The target is a bacterial glyoxalase/bleomycin resistance protein/dioxygenase.

Target sequence: MIRPIPEGYHSVTPMFMFKDCRKAIEFYKMAFGAQERYAMPGPDGNGVMHAEVQVGDSIIMMGDEFPQQNCKSAESIGGSPVSFYLYVENVDAAFRRAVEAGATVEMEVQEMFWGDRAGSLRDPFGYNWMLATHTREPSPEEIREGAKEAFSQMDKG

Starting antibody Fv, with each chain numbered sequentially: VH: QVQLEQSGAEVKKPGSSVKVSCKASGPSIFDYNISWVRQAPGQGLEWMGRIVPVIEVANYAQKFQGRVTFTADKSTATSYMELRSLKSEDTAVYYCARTGDLDEYDGMDVWGLGTTVTVSS VL: DIVMTQSPLSLPVIPGEPASISCRSSQSLVSADGKNFLDWYLQKPGQSPQLLIYLASNRASGVPDRFSGSGSGTDFTLTISRVEAEDVGVYYCLQGYQVNLRTFGGGTKLEIK

Computed backbone of the complex, before any changes:
Amino acid sequence: MIRPIPEGYHSVTPMFMFKDCRKAIEFYKMAFGAQERYAMPGPDGNGVMHAEVQVGDSIIMMGDEFPQQNCKSAESIGGSPVSFYLYVENVDAAFRRAVEAGATVEMEVQEMFWGDRAGSLRDPFGYNWMLATHTREPSPEEIREGAKEAFSQMDKG
Amino acid sequence: QVQLEQSGAEVKKPGSSVKVSCKASGPSIFDYNISWVRQAPGQGLEWMGRIVPVIEVANYAQKFQGRVTFTADKSTATSYMELRSLKSEDTAVYYCARTGDLDEYDGMDVWGLGTTVTVSS
Amino acid sequence: DIVMTQSPLSLPVIPGEPASISCRSSQSLVSADGKNFLDWYLQKPGQSPQLLIYLASNRASGVPDRFSGSGSGTDFTLTISRVEAEDVGVYYCLQGYQVNLRTFGGGTKLEIK
Repeated sequence: MIRPIPEGYHSVTPMFMFKDCRKAIEFYKMAFGAQERYAMPGPDGNGVMHAEVQVGDSIIMMGDEFPQQNCKSAESIGGSPVSFYLYVENVDAAFRRAVEAGATVEMEVQEMFWGDRAGSLRDPFGYNWMLATHTREPSPEEIREGAKEAFSQMDKG
Repeated sequence: QVQLEQSGAEVKKPGSSVKVSCKASGPSIFDYNISWVRQAPGQGLEWMGRIVPVIEVANYAQKFQGRVTFTADKSTATSYMELRSLKSEDTAVYYCARTGDLDEYDGMDVWGLGTTVTVSS
Repeated sequence: DIVMTQSPLSLPVIPGEPASISCRSSQSLVSADGKNFLDWYLQKPGQSPQLLIYLASNRASGVPDRFSGSGSGTDFTLTISRVEAEDVGVYYCLQGYQVNLRTFGGGTKLEIK
């Protein structure tokens, strides 16, 4: 029987475009321990028309950009409005690994008011990542108070 | 048994530049990171910086910032270290070393044989 | 910047006896997850350096079990339980705590008396 949602995929499965997808695959293998599932070359045998990597329990679809068909990379746009939130067993180790592989630190790993120990990175292709380990289960009231405190610190700075 | 192959010894004049190459005899250097370390005669080891060849991003020790450039060439699977504005104190053996274990830690577990650079008038 | 200080500078030993080399850092090398980012390298005469110990206490592949590393925070020790003639050379510690910077200690020359 054909499954409408293929085994191993989720209803929301991200798809990223790159100027050089092969380079991105190799970076995600180094930075996040991604496993390459497969990569399909373009019609002339060059580049990557479609690829998939496994990161933790999630599949990320990838490919070389097609700007003329509005399939642009973060590099071509000059940024990305999407941040990926990656849960890991040990955020301190995972964050260090990603920076060693070439990611840029945007926010160092710290305790967040919503119960995660988290830090944020920009990858070399312009995509944003939050790496986190869930460490606490704050009450709804604790979350509300922590959010107020965080916003008050933003105004001072 | 993996080794990093480095270019041969160089004799240079002050004010010139030198470019040392580093190529793995097994898996491509694009599968891991490369550090550069130098050692002046009779002195200890000095870390110069590192490159991530797959994305060609480099970090340099402050002492060398502005004078050194690391590059990588995918077509030849070779990484390069270029040191400019050479002075006599740049006389040293220059090593490349592999780092980039995807586990928890990057040690420099494979080293090149070194490239002697002599800067004299 | 992290400063790495090794002692002694020179260590004459008799084969078969133990040896111990100290490395101190100007700040803690322990990360939030408890790992100590301190490595040990040996450079034998006329050779390239080779990795001996990583993360303070783990032996690299192929390193004899007479080599061991210990310590935490700012104070680290490399111990050779029974020195052999082939162990002569200069030993270096290296801090790897900073992601984009590595710093070697000044070295300890191990010599046979």

All structures and outcomes here come from computational prediction and have not been tested experimentally.

## Mutant 1: light-chain position 33

Light-chain p.Asp33Asn is predicted to be unfavorable for binding. In the parent sequence, this CDR-L1 aspartate hydrogen-bonds to target Asn90 and rests against target Asp92. With asparagine, the antibody cannot be placed reliably on the target. An amide of similar size could still hydrogen-bond, so the old contacts offer no clear explanation. Asp33 stays.

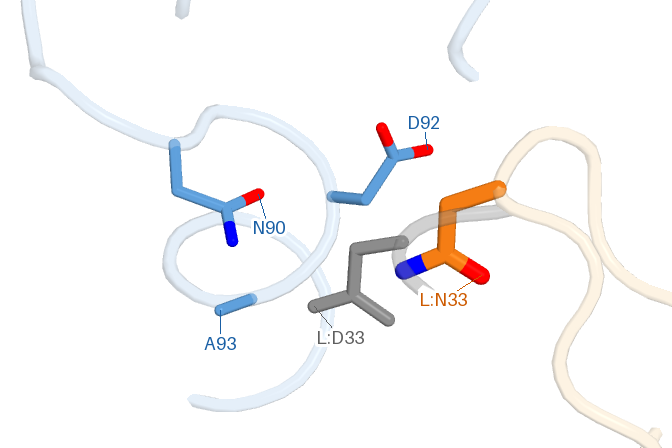
Light-chain p.Asp33Asn near target Asn90, Asp92 and Ala93, with the old side chain gray, the new one orange and target residues blue. The close-ups each come from a single predicted structure, whose polar contacts are dashed; a bond that most other predictions lack is treated as absent in the text.

## Mutant 2: heavy-chain position 55

Here we examine heavy-chain p.Ile55Phe, and predicted binding is diminished. Ile55 in CDR-H2 nestles among target Lys23, Phe27, Gly102, Pro124 and Phe125, a largely nonpolar patch. Phenylalanine keeps the hydrophobic character, yet the complex no longer has a trustworthy arrangement. The rigid ring is probably too bulky for this spot, and we keep isoleucine.

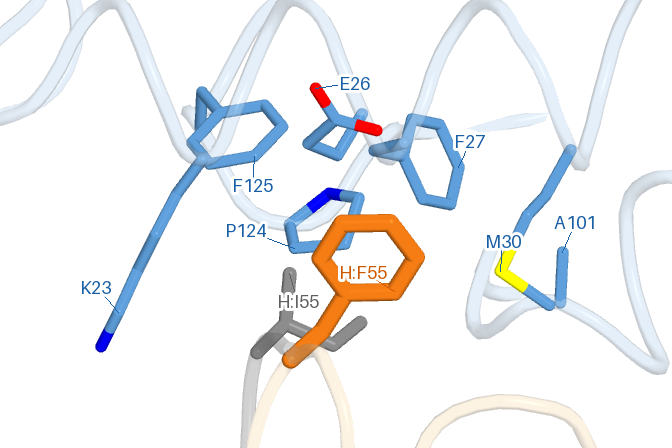
Heavy-chain p.Ile55Phe among target residues including Lys23, Phe27, Pro124 and Phe125.

## Mutant 3: light-chain position 98

Carrying light-chain p.Gln98Thr, the antibody is expected to bind better than the parent sequence. Both residues only graze target Arg96 from CDR-L3, so the local contact does not explain the gain. Elsewhere, heavy-chain Asp31 no longer sits near target Glu26, which may relieve some repulsion. However, heavy-chain Ile55 loses touch with target Gly102, and heavy-chain Leu102 loses its backbone hydrogen bond to target Arg97. This mutant becomes the parent sequence.

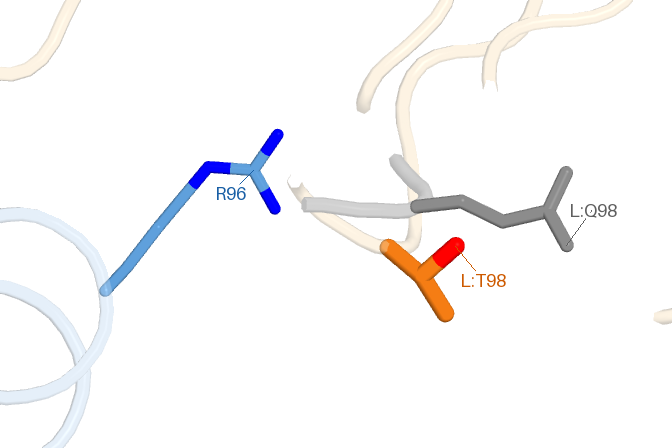
Light-chain p.Gln98Thr beside target Arg96.

## Mutant 4: CDR-H3 and CDR-L1

Applied together, heavy-chain p.Asp106Ala / light-chain p.Ala32Gly are predicted to benefit binding. Heavy-chain Asp106 forms a salt bridge with target Arg96 but also lies near the like charge of target Glu100. Alanine gives up both interactions, and heavy-chain Arg50 loses its salt bridge to target Glu100. Light-chain position 32 brushes target Asp92 and Arg117 before and after. Relief of repulsion may outweigh the lost bridges, but the two mutations cannot be separated. Both are carried forward.

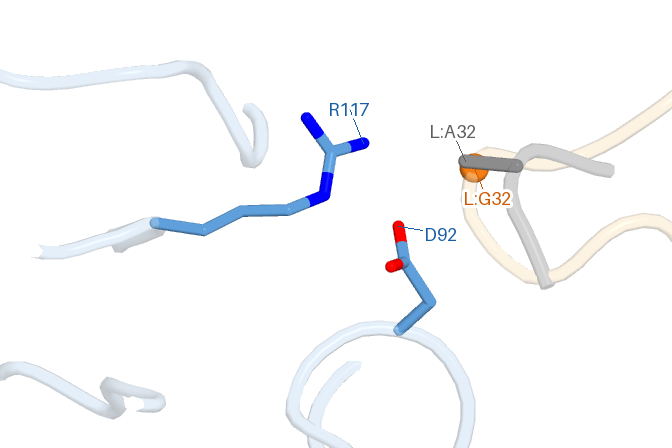
Light-chain p.Ala32Gly beside target Asp92 and Arg117.

## Mutant 5: heavy-chain positions 57 and 105

For heavy-chain p.Val57Ala/p.Tyr105Trp, the takeaway is that modelled binding deteriorates. Val57 leans on target Pro124, a contact the shorter alanine does not hold. Tyr105 skims target Arg96 and Glu100, and tryptophan skims only the glutamate.

Heavy-chain Ile55 picks up target Gly102 and Pro124, and heavy-chain Asp103 settles against target Arg97, but heavy-chain Val52 leaves target Met30. Poorer nonpolar packing by CDR-H2 is a plausible cause, though the tryptophan may contribute. Neither mutation is kept.

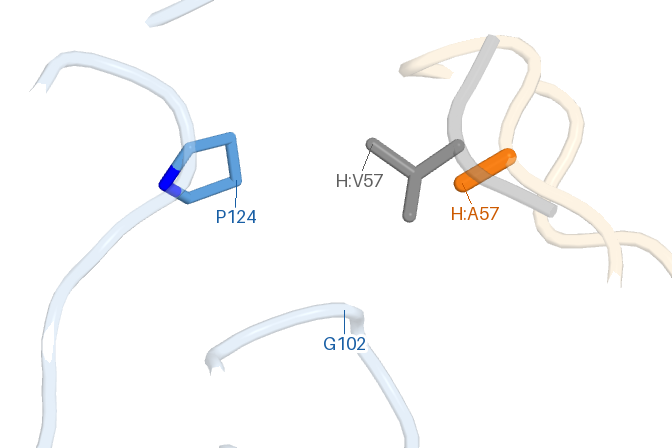
Heavy-chain p.Val57Ala near target Gly102 and Pro124.

## Mutant 6: CDR-H3, CDR-L1 and CDR-L3

Heavy-chain p.Asp103Trp / light-chain p.Asp33Lys/p.Phe37Glu/p.Tyr97Gln are predicted to be strongly unfavorable for binding. In the parent sequence, heavy-chain Asp103 forms a salt bridge with target Arg97, and light-chain Asp33 hydrogen-bonds to target Asn90. Light-chain Phe37 lies against target Arg96, which also hydrogen-bonds to the backbone of light-chain Tyr97.

The mutant yields no dependable complex to inspect. Reversing one charge, removing another and replacing two aromatic rings with polar groups probably disturbs too much at once, but we cannot single out a mutation. All are dropped.

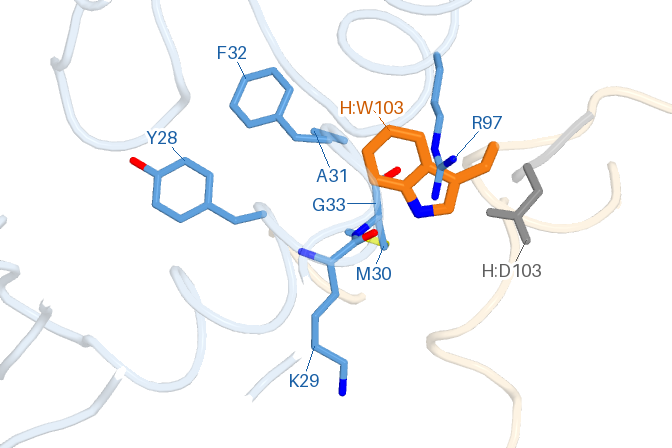
Heavy-chain p.Asp103Trp, overlaid on the parent's pose, near target residues including Lys29, Met30 and Arg97.

## Mutant 7: heavy-chain position 56

Next comes heavy-chain p.Glu56Asp, and computed binding is diminished by it. The mutation keeps the charge and shortens this CDR-H2 side chain by a methylene. Neither residue engages the target consistently, so the contacts leave the result unexplained. The parent sequence stands.

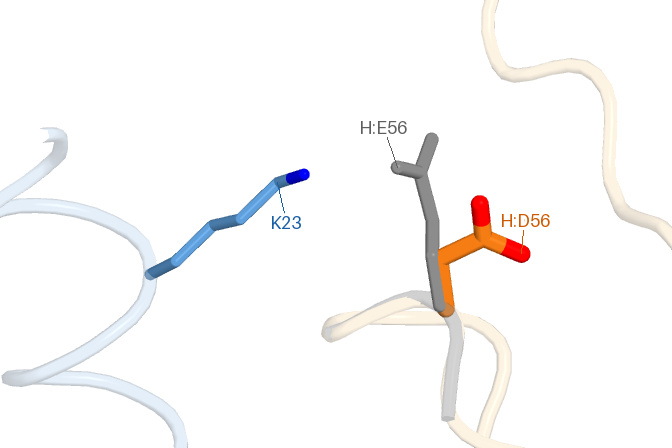
Heavy-chain p.Glu56Asp near target Lys23.

## Mutant 8: CDR-H2, CDR-L1 and CDR-L3

With heavy-chain p.Val54Ile/p.Glu56Ala / light-chain p.Phe37Trp/p.Val99Pro, the antibody is expected to bind worse than the parent sequence. Heavy-chain Ile54 meets target Glu26 and Met30 just as valine does, and position 56 stays disengaged. Light-chain Trp37 preserves the contact with target Arg96.

The visible losses are in the light chain. Pro99 retains target Arg96 and Val99 but misses Glu100, while light-chain Asp33 loses its hydrogen bond to target Asn90. Either loss could matter, and none of these mutations is adopted.

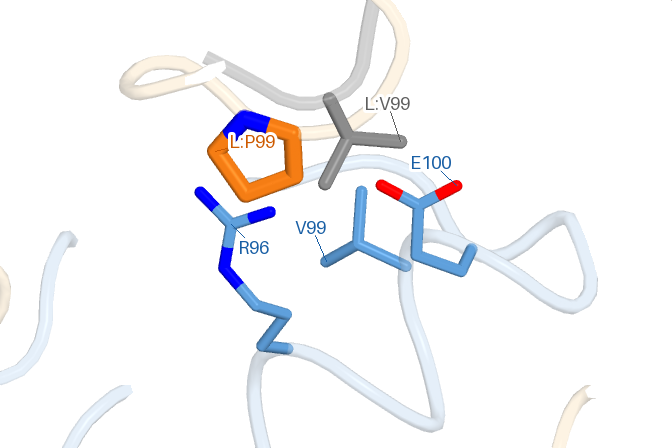
Light-chain p.Val99Pro beside target Arg96, Val99 and Glu100.

## Mutant 9: heavy-chain 50 and light-chain 96

Heavy-chain p.Arg50Ser / light-chain p.Gly96His are predicted to be highly detrimental to binding. Heavy-chain Arg50 lies along target Glu100 and hydrogen-bonds to the backbone of target Val99 and Glu100. These sit near the end of a helix, where free carbonyls suit a long, positively charged donor. Serine falls short of them, whereas light-chain His96 keeps the backbone hydrogen bond to target Arg96.

Heavy-chain Val54 and Leu102 also leave target Met30, and heavy-chain Ile55 replaces Val57 against target Pro124. Losing the arginine is the likelier cause, although the bulk of histidine may contribute. We keep neither.

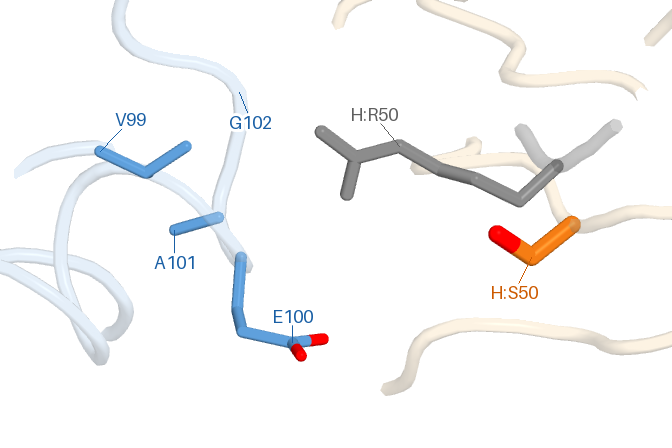
Heavy-chain p.Arg50Ser near target Val99, Glu100, Ala101 and Gly102.

## Mutant 10: heavy-chain positions 50 and 52

The takeaway for heavy-chain p.Arg50Gln/p.Val52Glu is that predicted binding deteriorates sharply. No convincing binding mode emerges. Glutamine is shorter than arginine and uncharged, so it is probably a poorer partner for the target backbone at Val99 and Glu100. Heavy-chain Val52 normally sits against target Met30 and Ala101, a nonpolar surface ill-suited to a carboxylate. Either change could be responsible, and both are discarded.

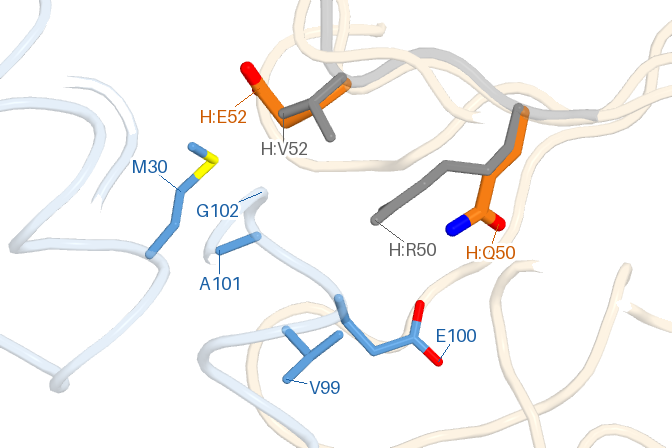
Heavy-chain p.Arg50Gln/p.Val52Glu, overlaid on the parent's pose, near target Met30, Val99, Glu100 and Ala101.

## Mutant 11: heavy-chain 102 and light-chain 32

Heavy-chain p.Leu102Gln / light-chain p.Gly32Asn are unfavorable for modelled binding. Leu102 in CDR-H3 presses against target Met30 and Glu100, while glutamine makes only glancing contact with target Met30 and Arg97. Light-chain Asn32 gains a firmer contact with target Arg117, and heavy-chain Ile55 reaches target Pro124, but light-chain Asp33 loses its hydrogen bond to target Asn90. That loss and the weaker hydrophobic contact at Met30 are both plausible causes. The parent sequence is unchanged.

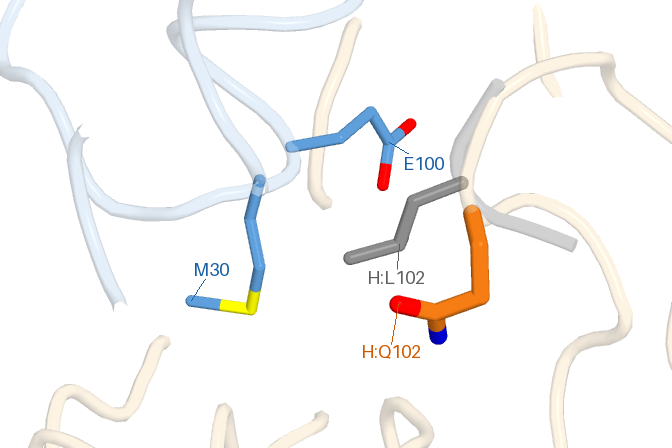
Heavy-chain p.Leu102Gln beside target Met30 and Glu100.

## Mutant 12: CDR-H2, CDR-H3 and CDR-L3

Here we look at heavy-chain p.Ile55Val/p.Val57Ile/p.Asp103Met / light-chain p.Gly96Ala, and predicted binding is essentially unaffected. Heavy-chain Val55 keeps target Lys23 and Phe27 and adds Pro124, while the longer Ile57 covers target Gly102 as well as Pro124. Heavy-chain Met103 trades the salt bridge with target Arg97 for packing, and heavy-chain Val52 leaves target Met30. Light-chain Ala96 retains the backbone hydrogen bond to target Arg96.

The nonpolar patch seems to accept a modest reshuffling of branched side chains, though gains and losses may be cancelling. The parent sequence stays.

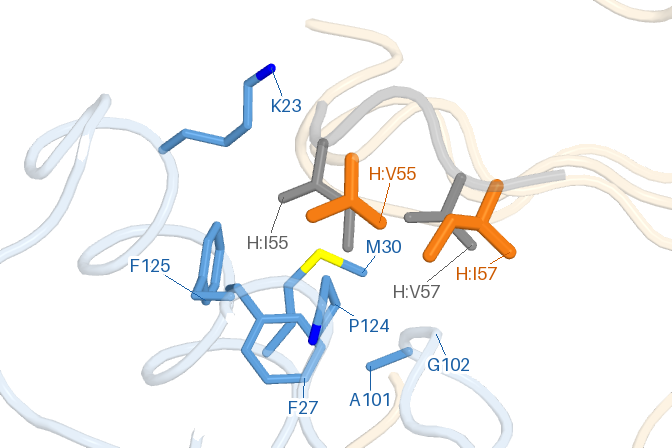
Heavy-chain p.Ile55Val/p.Val57Ile near target residues including Lys23, Phe27, Gly102 and Pro124.

## Mutant 13: heavy-chain 55 and the light-chain loops

Carrying heavy-chain p.Ile55Thr / light-chain p.Gly32Ala/p.Asp33Ser/p.Val99Tyr, the antibody is expected to bind about like the parent sequence. Its pose shifts, however. Light-chain Tyr99 gives up target Glu100 but spreads across target Phe95, Arg96, Val99, Val105 and Glu108, hydrogen-bonding to the last. Light-chain Ala32 and Ser33 rest on target Asp92, and the serine touches Ala93 but lacks the bond to Asn90. Heavy-chain Thr55 keeps target Phe27 and loses Lys23.

Heavy-chain Glu104 now meets target Ala93, and the backbone of light-chain Asn100 bonds to target Glu100. Meanwhile, heavy-chain Arg50 loosens its hold on target Val99 and Glu100, and heavy-chain Val54 leaves target Met30. The new contacts appear only to offset those lost, and the mutations are not carried forward.

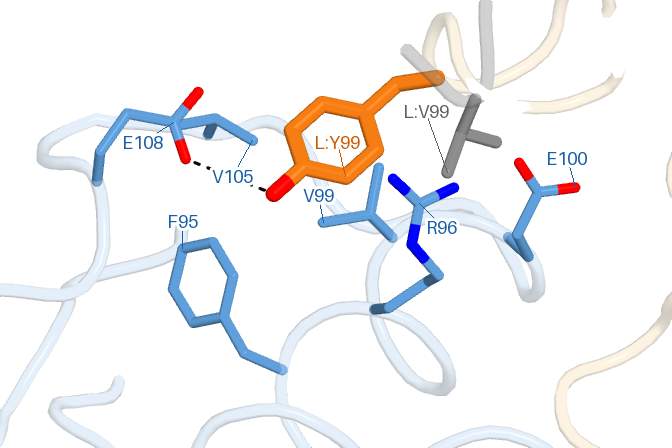
Light-chain p.Val99Tyr among target Phe95, Arg96, Val99, Glu100, Val105 and Glu108.

## Mutant 14: the heavy-chain loops and light-chain 101

Applied to the parent sequence, heavy-chain p.Ile29Ala/p.Glu56Asp/p.Ala106Gln / light-chain p.Leu101Gly are predicted to benefit binding. Heavy-chain Asp56 just reaches target Lys23, and the other mutated positions have no lasting target contact before or after. Heavy-chain Asn33 gains a hydrogen bond to target Glu100, and heavy-chain Asp103 settles against target Arg97.

The effect may be indirect, through the way the loops sit. Since p.Glu56Asp alone lowers predicted binding, its role here is uncertain. The whole set is kept.

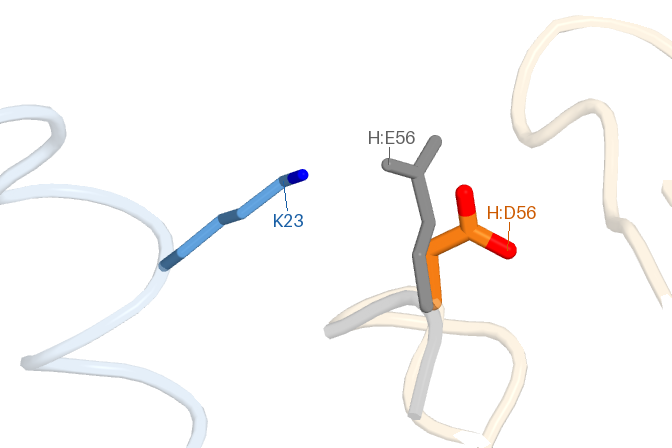
Heavy-chain p.Glu56Asp beside target Lys23.

## What the predictions favor

Mutant 14 is the best design overall. It is predicted to bind far better than the starting antibody, with moderate confidence in its interface. It carries heavy-chain p.Ile29Ala/p.Glu56Asp/p.Asp106Gln and light-chain p.Ala32Gly/p.Gln98Thr/p.Leu101Gly.

Final sequence: VH: QVQLEQSGAEVKKPGSSVKVSCKASGPSAFDYNISWVRQAPGQGLEWMGRIVPVIDVANYAQKFQGRVTFTADKSTATSYMELRSLKSEDTAVYYCARTGDLDEYQGMDVWGLGTTVTVSS VL: DIVMTQSPLSLPVIPGEPASISCRSSQSLVSGDGKNFLDWYLQKPGQSPQLLIYLASNRASGVPDRFSGSGSGTDFTLTISRVEAEDVGVYYCLQGYTVNGRTFGGGTKLEIK

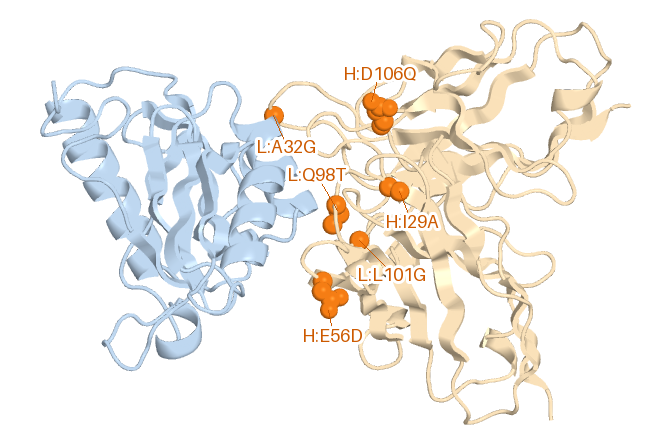
The final complex, with the target pale blue, the antibody pale orange and side chains that differ from the start as orange spheres.

The predictions favor a firm hold on the target helix bearing Arg96 and Glu100. Its end suits hydrogen-bond donors, supplied by heavy-chain Arg50 and Asn33, while light-chain Arg102 pairs with target Glu100. Target Arg96 is met by an aromatic ring at light-chain 37, by light-chain Val99, and by the backbone of light-chain 96 and 97. Light-chain Asp33, bonded to target Asn90, is worth keeping, although serine is tolerated with other mutations in a shifted pose.

The surface formed by target Phe27, Met30, Ala101 and Pro124 favors medium-sized aliphatic side chains at heavy-chain 52, 54, 55, 57 and 102. Avoid phenylalanine at heavy-chain 55. On the weaker evidence of combined mutations, also avoid replacing heavy-chain Arg50, putting charged or polar residues at heavy-chain 52 or 102, and shortening heavy-chain Val57. The predicted gains come from keeping this core and varying its margins, where an uncharged residue at heavy-chain 106 appears to suit the nearby target Glu100.